Variants of an antibody Fv against a Marinagarivorans OmpA-OmpF porin

Target, an OOP family porin from Marinagarivorans, possibly a single domain of it: MNYVSINGERYEKRLLDLATTYTTGRGEGELSKKEVLSLITCAKDGMSVTEPELKTLYFIRQNFNFSRAAIELFDAQMLTL

Starting Fv, numbered sequentially along each chain (H: heavy, L: light; unprefixed residues are the target's): VH: EVQLVESGGGLVQPKGSLKLSCAASGFYMGFIVMNWVRQAPGKGLEWVARINGISEGSVTYYADSVKDRFTISRDDSQSMLYLQMNNLKTEDTAMYYCVRNGFRYWGQGTSVTVSS VL: DIQMTQSPASLSASVGETVTITCRASGNIDNYLAWFQQKQGKSPQLLVYNANTLADGVPSRFSGSGSGTQYSLKINSLQPEDFGSYYCQHSDSLPLTFGGGTKLEIK

Here is the predicted structure of the unmutated complex.
Amino acid sequence: MNYVSINGERYEKRLLDLATTYTTGRGEGELSKKEVLSLITCAKDGMSVTEPELKTLYFIRQNFNFSRAAIELFDAQMLTL
Amino acid sequence: EVQLVESGGGLVQPKGSLKLSCAASGFYMGFIVMNWVRQAPGKGLEWVARINGISEGSVTYYADSVKDRFTISRDDSQSMLYLQMNNLKTEDTAMYYCVRNGFRYWGQGTSVTVSS
Amino acid sequence: DIQMTQSPASLSASVGETVTITCRASGNIDNYLAWFQQKQGKSPQLLVYNANTLADGVPSRFSGSGSGTQYSLKINSLQPEDFGSYYCQHSDSLPLTFGGGTKLEIK
Repeated sequence: MNYVSINGERYEKRLLDLATTYTTGRGEGELSKKEVLSLITCAKDGMSVTEPELKTLYFIRQNFNFSRAAIELFDAQMLTL
Repeated sequence: EVQLVESGGGLVQPKGSLKLSCAASGFYMGFIVMNWVRQAPGKGLEWVARINGISEGSVTYYADSVKDRFTISRDDSQSMLYLQMNNLKTEDTAMYYCVRNGFRYWGQGTSVTVSS
Repeated sequence: DIQMTQSPASLSASVGETVTITCRASGNIDNYLAWFQQKQGKSPQLLVYNANTLADGVPSRFSGSGSGTQYSLKINSLQPEDFGSYYCQHSDSLPLTFGGGTKLEIK
């Protein structure tokens, strides 16, 4: 797995790259409900979310912009992981 | 809480140079698009420059009015955004704002006056 | 480049009135349109983005509408704290551009 090191902690590069791509384009730079579904689906590549993937999803939740609907979906999905 | 604090403004003569700084806190800046926006006294808002996050190659973009004179840069390990301003003109006189992508978070601004 | 034409440049209204500010884009911006409020001596604050989505914490008396090249900000039941300047901005493409602003004075 490709990782990015931030302050001594390792995060999943592919998830960070997706979140960055989704927030760099046109508009207000926030993750939509659809984009949150894509992130979660990417993290579930295979059967279960790994511990580094889960840590990275929490990092994204803390540092990126989300629409209100996206926050609700994200938080609900995190409870099932 | 997200905070952006600009510094480095001041009085400078035409054709002079000045480097503005923006200290970011409350988030990790490295993946976030950052912008500079300015406002001349009594005037409206003007977008100046943008720098993408690391995952997008930190690519920079400039308004035509400042292209080839201003350079936006970032130091993500220090959570700093910079604007190097060269060959300054009187029309560059403005309040300069550091702005996070999404335009929800703005600093308080730093004042630049270009005058003989 | 897309230019934003904002009107009116200034207006005065009484507390409790309803006002509308408009922006016209020189090309289609696909609802990538934001509205900002700036009080005297302060930084701009986001009110509306994506044409009609209220930013968190913005009172429901503010609303945005429009599509294509024509957009509006409506303020119902004006309050004393609503005085200041208002700007639209598109984020469809670079360069990002702002409207010329509307100064709202409360009688």

Structures and effects on binding alike are computed from a model's assessment of the interface, not measured.

1. With H:p.Ile32Val/H:p.Arg50Ser, predicted affinity falls sharply from that of the starting design, the first parent. In that parent, H:Ile32 of CDR-H1 rests against Phe64, and H:Arg50 of CDR-H2 hydrogen-bonds to the Thr24 backbone. Both replacements are shorter and may fall short of these partners, but the variant cannot be placed reliably on the target, and neither swap can be singled out.

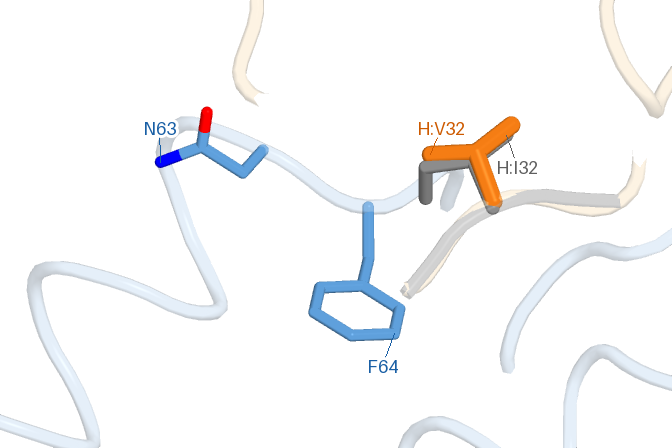
H:p.Ile32Val near Asn63 and Phe64, with the old side chain gray, the new one orange and target residues blue. Throughout, dashed lines are the polar contacts of just the one model drawn; the text goes by what most predictions agree on, which may be fewer bonds.

2. H:p.Glu56Gly reduces predicted binding. The CDR-H2 glutamate hydrogen-bonds to Thr21 and leans on Thr24, whereas glycine only grazes Thr20. Hydrogen bonds from H:Gly102 and L:Ser91 to Glu28 also disappear. A side chain at this position probably helps seat the antibody where the target's helix runs into a loop.

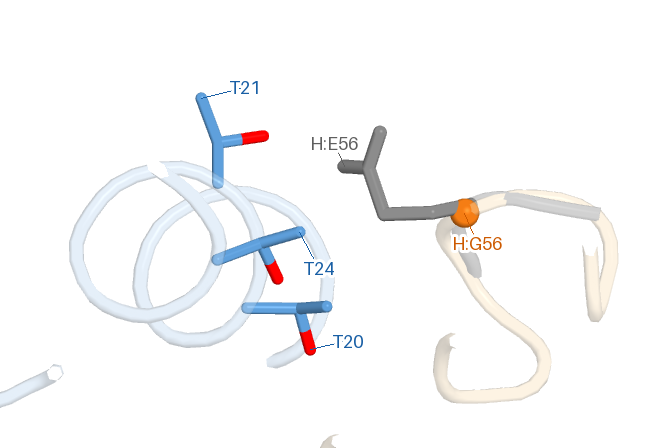
H:p.Glu56Gly beside Thr20, Thr21 and Thr24.

3. Predicted affinity is much lower for H:p.Phe31Leu/L:p.Asp92Lys, which yields no dependable pose. H:Phe31 of CDR-H1 fills a hydrophobic patch made of Ile6, Leu16, Phe59 and Phe64, while L:Asp92 of CDR-L3 forms a salt bridge with Arg26. Leucine offers less surface and lysine would bring like charges together, so either could contribute.

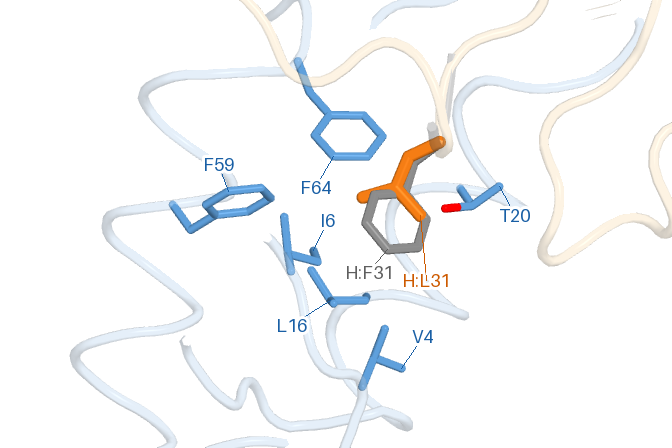
H:p.Phe31Leu among Ile6, Leu16, Phe59 and Phe64.

4. H:p.Ser55Leu leaves predicted binding essentially unchanged. The CDR-H2 serine hydrogen-bonds to Asp17 and touches Thr20; leucine exchanges these contacts for packing against Leu16. Elsewhere H:Phe31 reaches Val4, and the salt bridge from L:Asp56 to Arg68 is lost. Gains and losses may cancel, and the parent stays.

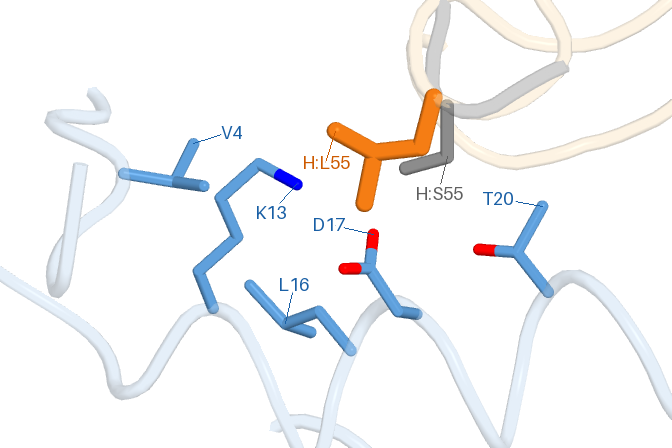
H:p.Ser55Leu near Leu16, Asp17 and Thr20.

5. The CDR-H3 pair H:p.Arg100Thr/H:p.Arg104Tyr causes a steep fall in predicted affinity, and the model finds no trustworthy pose. H:Arg100 hydrogen-bonds to Asn65 and the Asn63 backbone, which a short threonine would struggle to reach. H:Arg104 has no lasting target contact in the parent, but its replacement could still disturb the loop.

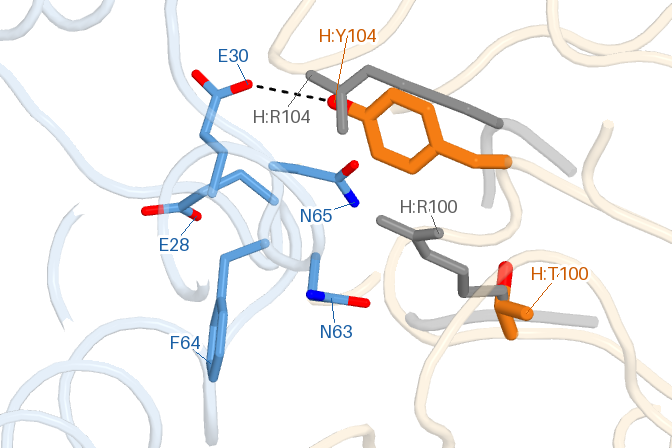
H:p.Arg100Thr/H:p.Arg104Tyr with Glu28, Glu30, Asn63 and Asn65.

6. With H:p.Ile54Met/H:p.Glu56Met in CDR-H2, predicted affinity rises, and this variant becomes the parent. H:Met56 gives up the glutamate's hydrogen bond but packs against both Thr21 and Thr24, whose methyl groups may suit a flexible, nonpolar neighbor. Neither residue at heavy position 54 holds a steady contact, though an indirect role remains possible. The gain comes despite lost hydrogen bonds from H:Arg50 to Thr24 and from L:Ser91 to Glu28.

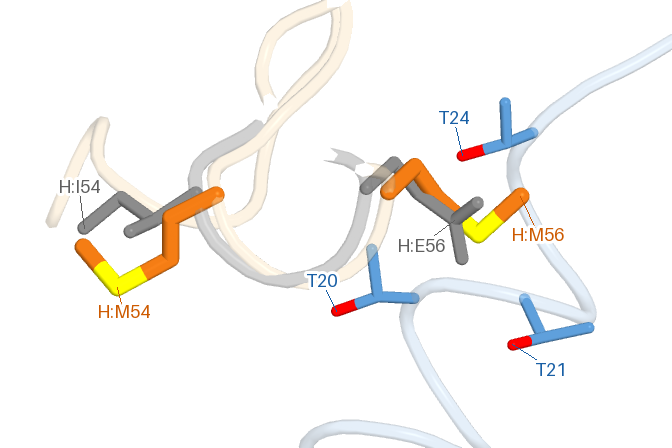
H:p.Ile54Met/H:p.Glu56Met with Thr20, Thr21 and Thr24.

7. Predicted binding is improved by H:p.Phe27Gln/H:p.Gly57Asn, and both swaps are carried forward. In CDR-H1, the phenylalanine merely brushes Asn63, while glutamine lies against it and hydrogen-bonds to the Gln62 backbone. An amide plausibly suits this polar helix end better than a ring. H:Tyr28 also gains contact with Asn63, and H:Arg100 loses its bond to Asn65. Heavy position 57 in CDR-H2 has no steady contact before or after, so its share is unknown.

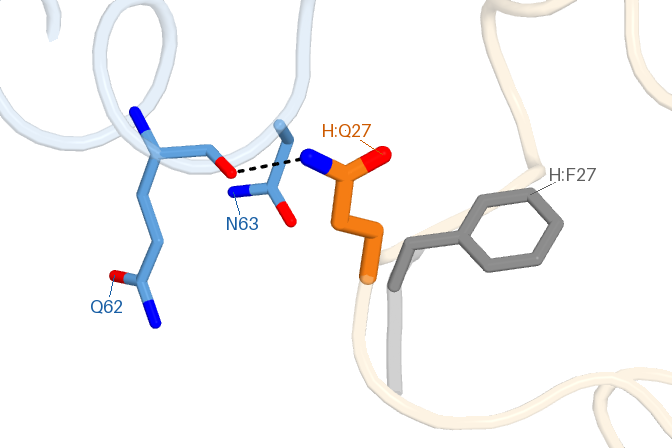
H:p.Phe27Gln beside Gln62 and Asn63.

8. H:p.Ile32Phe/H:p.Arg50Glu greatly reduces predicted binding. H:Phe32 still meets Phe64, but H:Tyr28 loses its hold on Phe59 and Asn63, suggesting that the larger ring displaces CDR-H1. The charge reversal at heavy position 50 removes only glancing contacts with Thr24 and Gly25, yet it could matter near a loop carrying Glu28 and Glu30. New hydrogen bonds from H:Arg104 and L:Ser91 to Glu28 do not compensate.

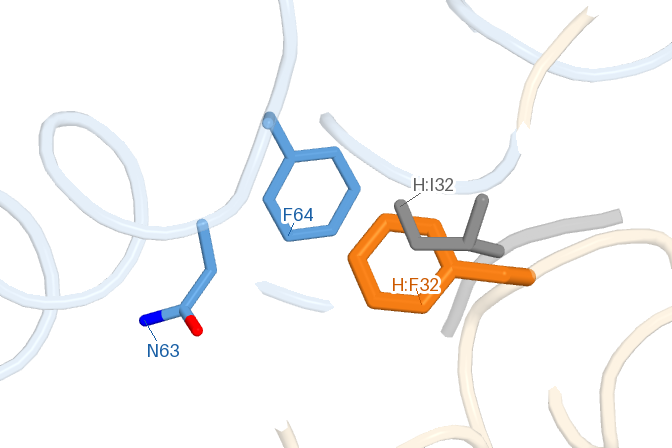
H:p.Ile32Phe next to Asn63 and Phe64.

9. For H:p.Ser55Thr/L:p.Ser91Arg, predicted affinity is far lower. H:Thr55 hydrogen-bonds to Thr20 instead of Asp17. In CDR-L3, L:Arg91 keeps the backbone-to-backbone bond with Gly27 and adds a salt bridge to Glu28, but loses the serine's side-chain bond to Gly27. Since heavy position 55 tolerates leucine, a bulky arginine crowding this glycine-rich loop is the likelier cause, although it is not tested alone.

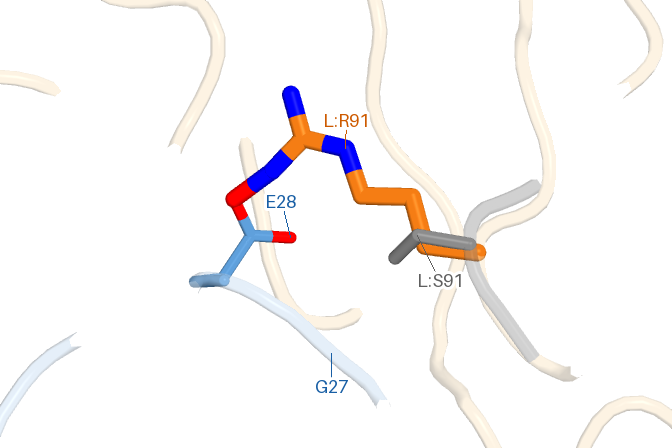
L:p.Ser91Arg against Gly27 and Glu28.

10. H:p.Phe103Asn gives higher predicted affinity and becomes the parent. Neither side chain at this CDR-H3 position makes a steady target contact, but the neighbors rearrange. H:Arg100 regains its bond to Asn65, and H:Asn101 trades hydrogen bonds with Thr23 and Asn65 for packing against Glu28. H:Tyr28 also stops packing against Asn63. These mixed changes do not clearly explain the gain, which may come from how the loop sits.

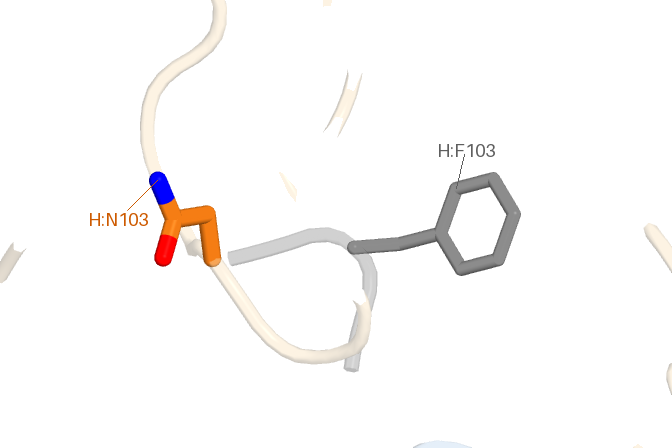
H:p.Phe103Asn, with the old binder overlaid on the new pose and no target residue near enough to draw.

11. Predicted affinity falls steeply with H:p.Phe31Tyr/L:p.Tyr32Gln. H:Tyr31 retains the phenylalanine's partners but brings a hydroxyl to a hydrophobic patch, which may be costly. In CDR-L1, L:Tyr32 lies across Arg26 and Gly27, whereas glutamine only skims the loop. L:Ser91 loses a bond to Gly27, and H:Asn101 leaves Glu28. The contacts point toward the missing light-chain ring without clearing the other swap.

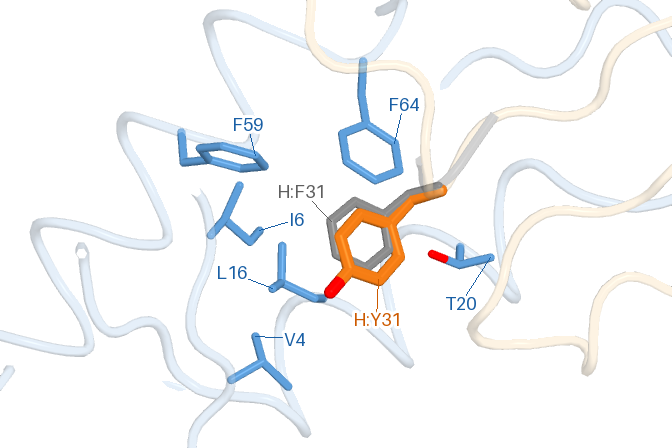
H:p.Phe31Tyr with Ile6, Leu16, Phe59 and Phe64.

12. Restoring two starting residues, H:p.Gln27Phe/H:p.Met56Glu, reduces predicted binding. H:Phe27 cannot make the glutamine's bond to Gln62 and hardly reaches Asn63. H:Glu56 keeps the Thr24 contact and recovers its bond to Thr21. H:Asn101 returns from Glu28 to its earlier hydrogen bonds, and H:Arg104 pairs with Glu30, so extra polar contacts are evidently no guarantee. At least one of H:Gln27 and H:Met56 appears to be useful in its own right.

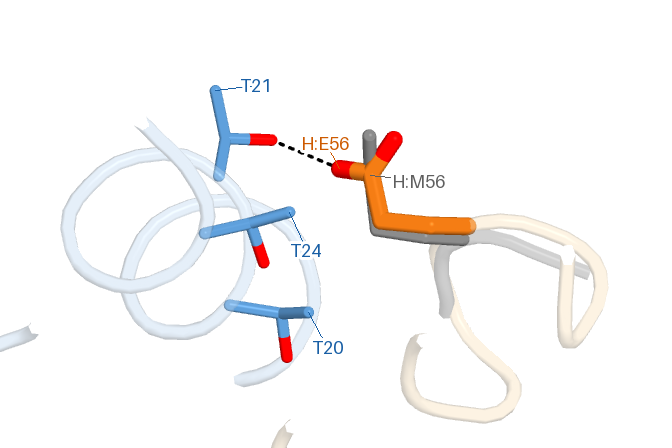
H:p.Met56Glu beside Thr20, Thr21 and Thr24.

13. H:p.Asn52Thr/L:p.Asp30Tyr lowers predicted affinity. In CDR-H2, threonine sits more firmly against Thr24 than asparagine does, but in CDR-L1, tyrosine replaces the aspartate's salt bridge to Arg26 with a faint touch. H:Arg100 loses its bond to Asn65, and H:Asn101 and H:Gly102 lose contacts with Glu28, although H:Arg104 gains a salt bridge to Glu30. The missing negative charge beside Arg26 is a plausible cause, though not an isolated one.

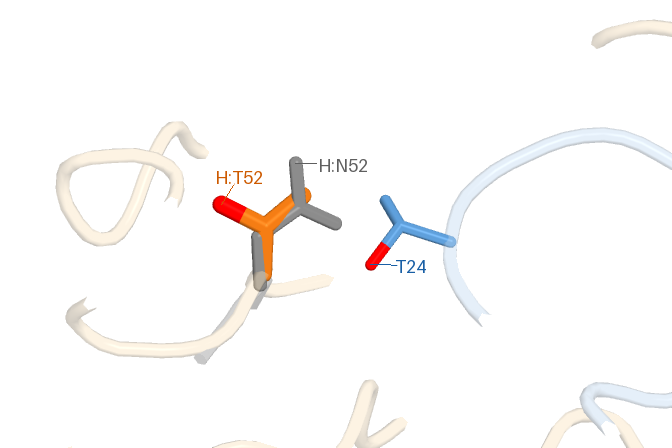
H:p.Asn52Thr next to Thr24.

14. With H:p.Phe31Leu alone, predicted binding is reduced. Leucine keeps Leu16 and Phe64 but no longer reaches Ile6 or Phe59, and H:Asn101 loses its packing against Glu28. H:Met54 now contacts Ile6 and L:Ser91 bonds to Glu28, without making up the difference. The patch seems to need the breadth of the phenyl ring as well as its hydrophobicity.

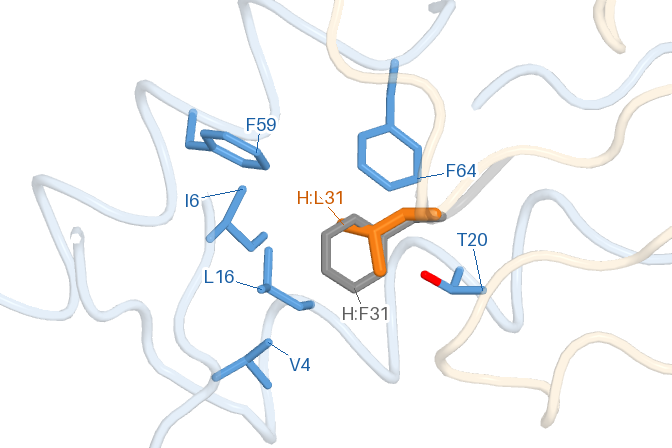
H:p.Phe31Leu facing Ile6, Leu16, Phe59 and Phe64.

15. The CDR-H1 pair H:p.Tyr28Gln/H:p.Val33Pro makes predicted affinity much lower. H:Gln28 keeps the Phe59 contact and the backbone bond to Asn63, and packs against Asn63, but loses the tyrosine's contact with Ile6. H:Pro33 meets Thr24 just as valine does. These modest changes hardly account for so large a fall; proline may also strain the backbone.

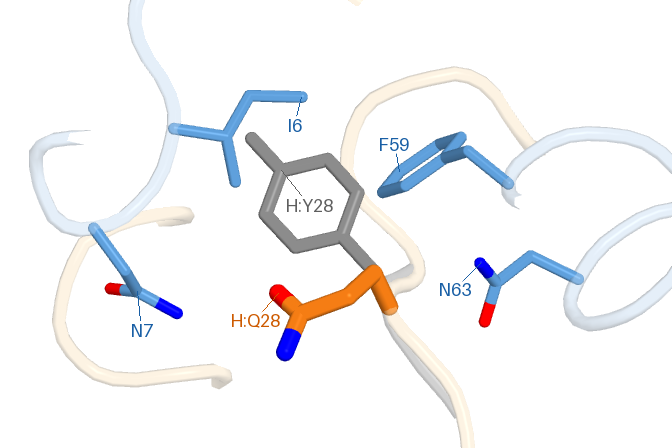
H:p.Tyr28Gln near Ile6, Phe59 and Asn63.

16. Predicted binding is about the same with H:p.Ser55Met, which is not kept. Methionine loses the hydrogen bond to Asp17 but stays against Asp17 and Thr20 and extends to Val4 and Lys13. As with leucine, the salt bridge from L:Asp56 to Arg68 disappears. Broader contact here brings no net predicted benefit.

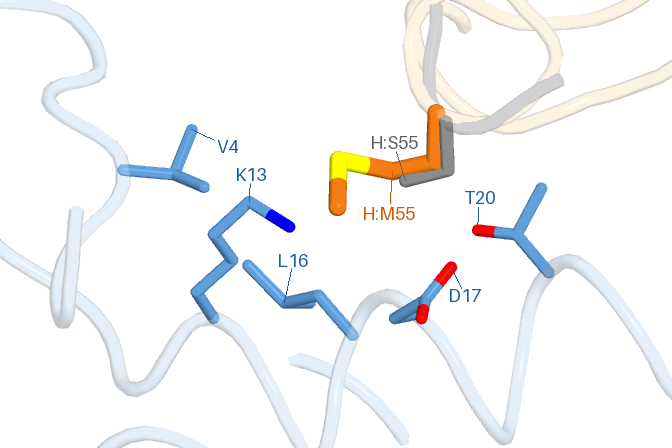
H:p.Ser55Met with Val4, Lys13, Asp17 and Thr20.

17. H:p.Arg50Lys leaves predicted affinity virtually unchanged, and the parent stays. Arginine grazes Gly25 and lysine grazes Thr24, so little is exchanged at the interface. Lysine preserves the positive charge, which may be why it is tolerated, although the serine and glutamate tried here both came with a second swap.

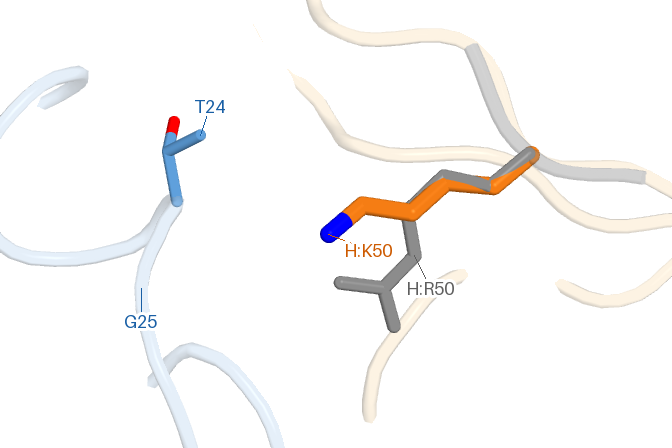
H:p.Arg50Lys near Thr24 and Gly25.

The best design is variant 10, carrying H:p.Phe27Gln/H:p.Ile54Met/H:p.Glu56Met/H:p.Gly57Asn/H:p.Phe103Asn. Its predicted affinity is far higher than that of the start, and its interface is modelled with confidence.

Final Fv: VH: EVQLVESGGGLVQPKGSLKLSCAASGQYMGFIVMNWVRQAPGKGLEWVARINGMSMNSVTYYADSVKDRFTISRDDSQSMLYLQMNNLKTEDTAMYYCVRNGNRYWGQGTSVTVSS VL: DIQMTQSPASLSASVGETVTITCRASGNIDNYLAWFQQKQGKSPQLLVYNANTLADGVPSRFSGSGSGTQYSLKINSLQPEDFGSYYCQHSDSLPLTFGGGTKLEIK

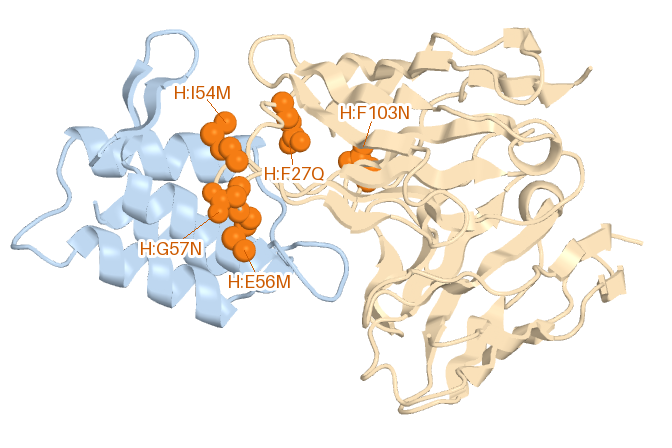
The final complex, with the target pale blue, the binder pale orange and side chains that differ from the start as orange spheres.

Against this target, the predictions favor aromatic and aliphatic cover for the patch of Ile6, Leu16, Phe59 and Phe64, supplied by H:Phe31, H:Tyr28 and H:Ile32. At its polar edge they favor hydrogen-bond donors, with H:Gln27 reaching Gln62 and H:Arg100 reaching Asn63 and Asn65. Around Arg26 and Gly27, they favor the acidic L:Asp30 and L:Asp92, the flat ring of L:Tyr32 and the small L:Ser91. H:Gly102 and the framework residue L:Tyr49 hold Glu28 and Glu30 further along that loop.

The predictions also lean toward methionine at heavy position 56, against Thr24, and favor asparagine over phenylalanine at 103, despite its lack of direct contact. Heavy position 55 accepts serine, leucine or methionine, and 50 accepts arginine or lysine.

The clearest things to avoid, each tested alone, are leucine at heavy position 31 and glycine at 56. Paired swaps add less certain warnings against removing acidic residues near Arg26, crowding Gly27, replacing either interface tyrosine tested (H:Tyr28 or L:Tyr32), resizing H:Ile32, shortening H:Arg100, dropping the positive charge at heavy position 50, or placing proline at 33.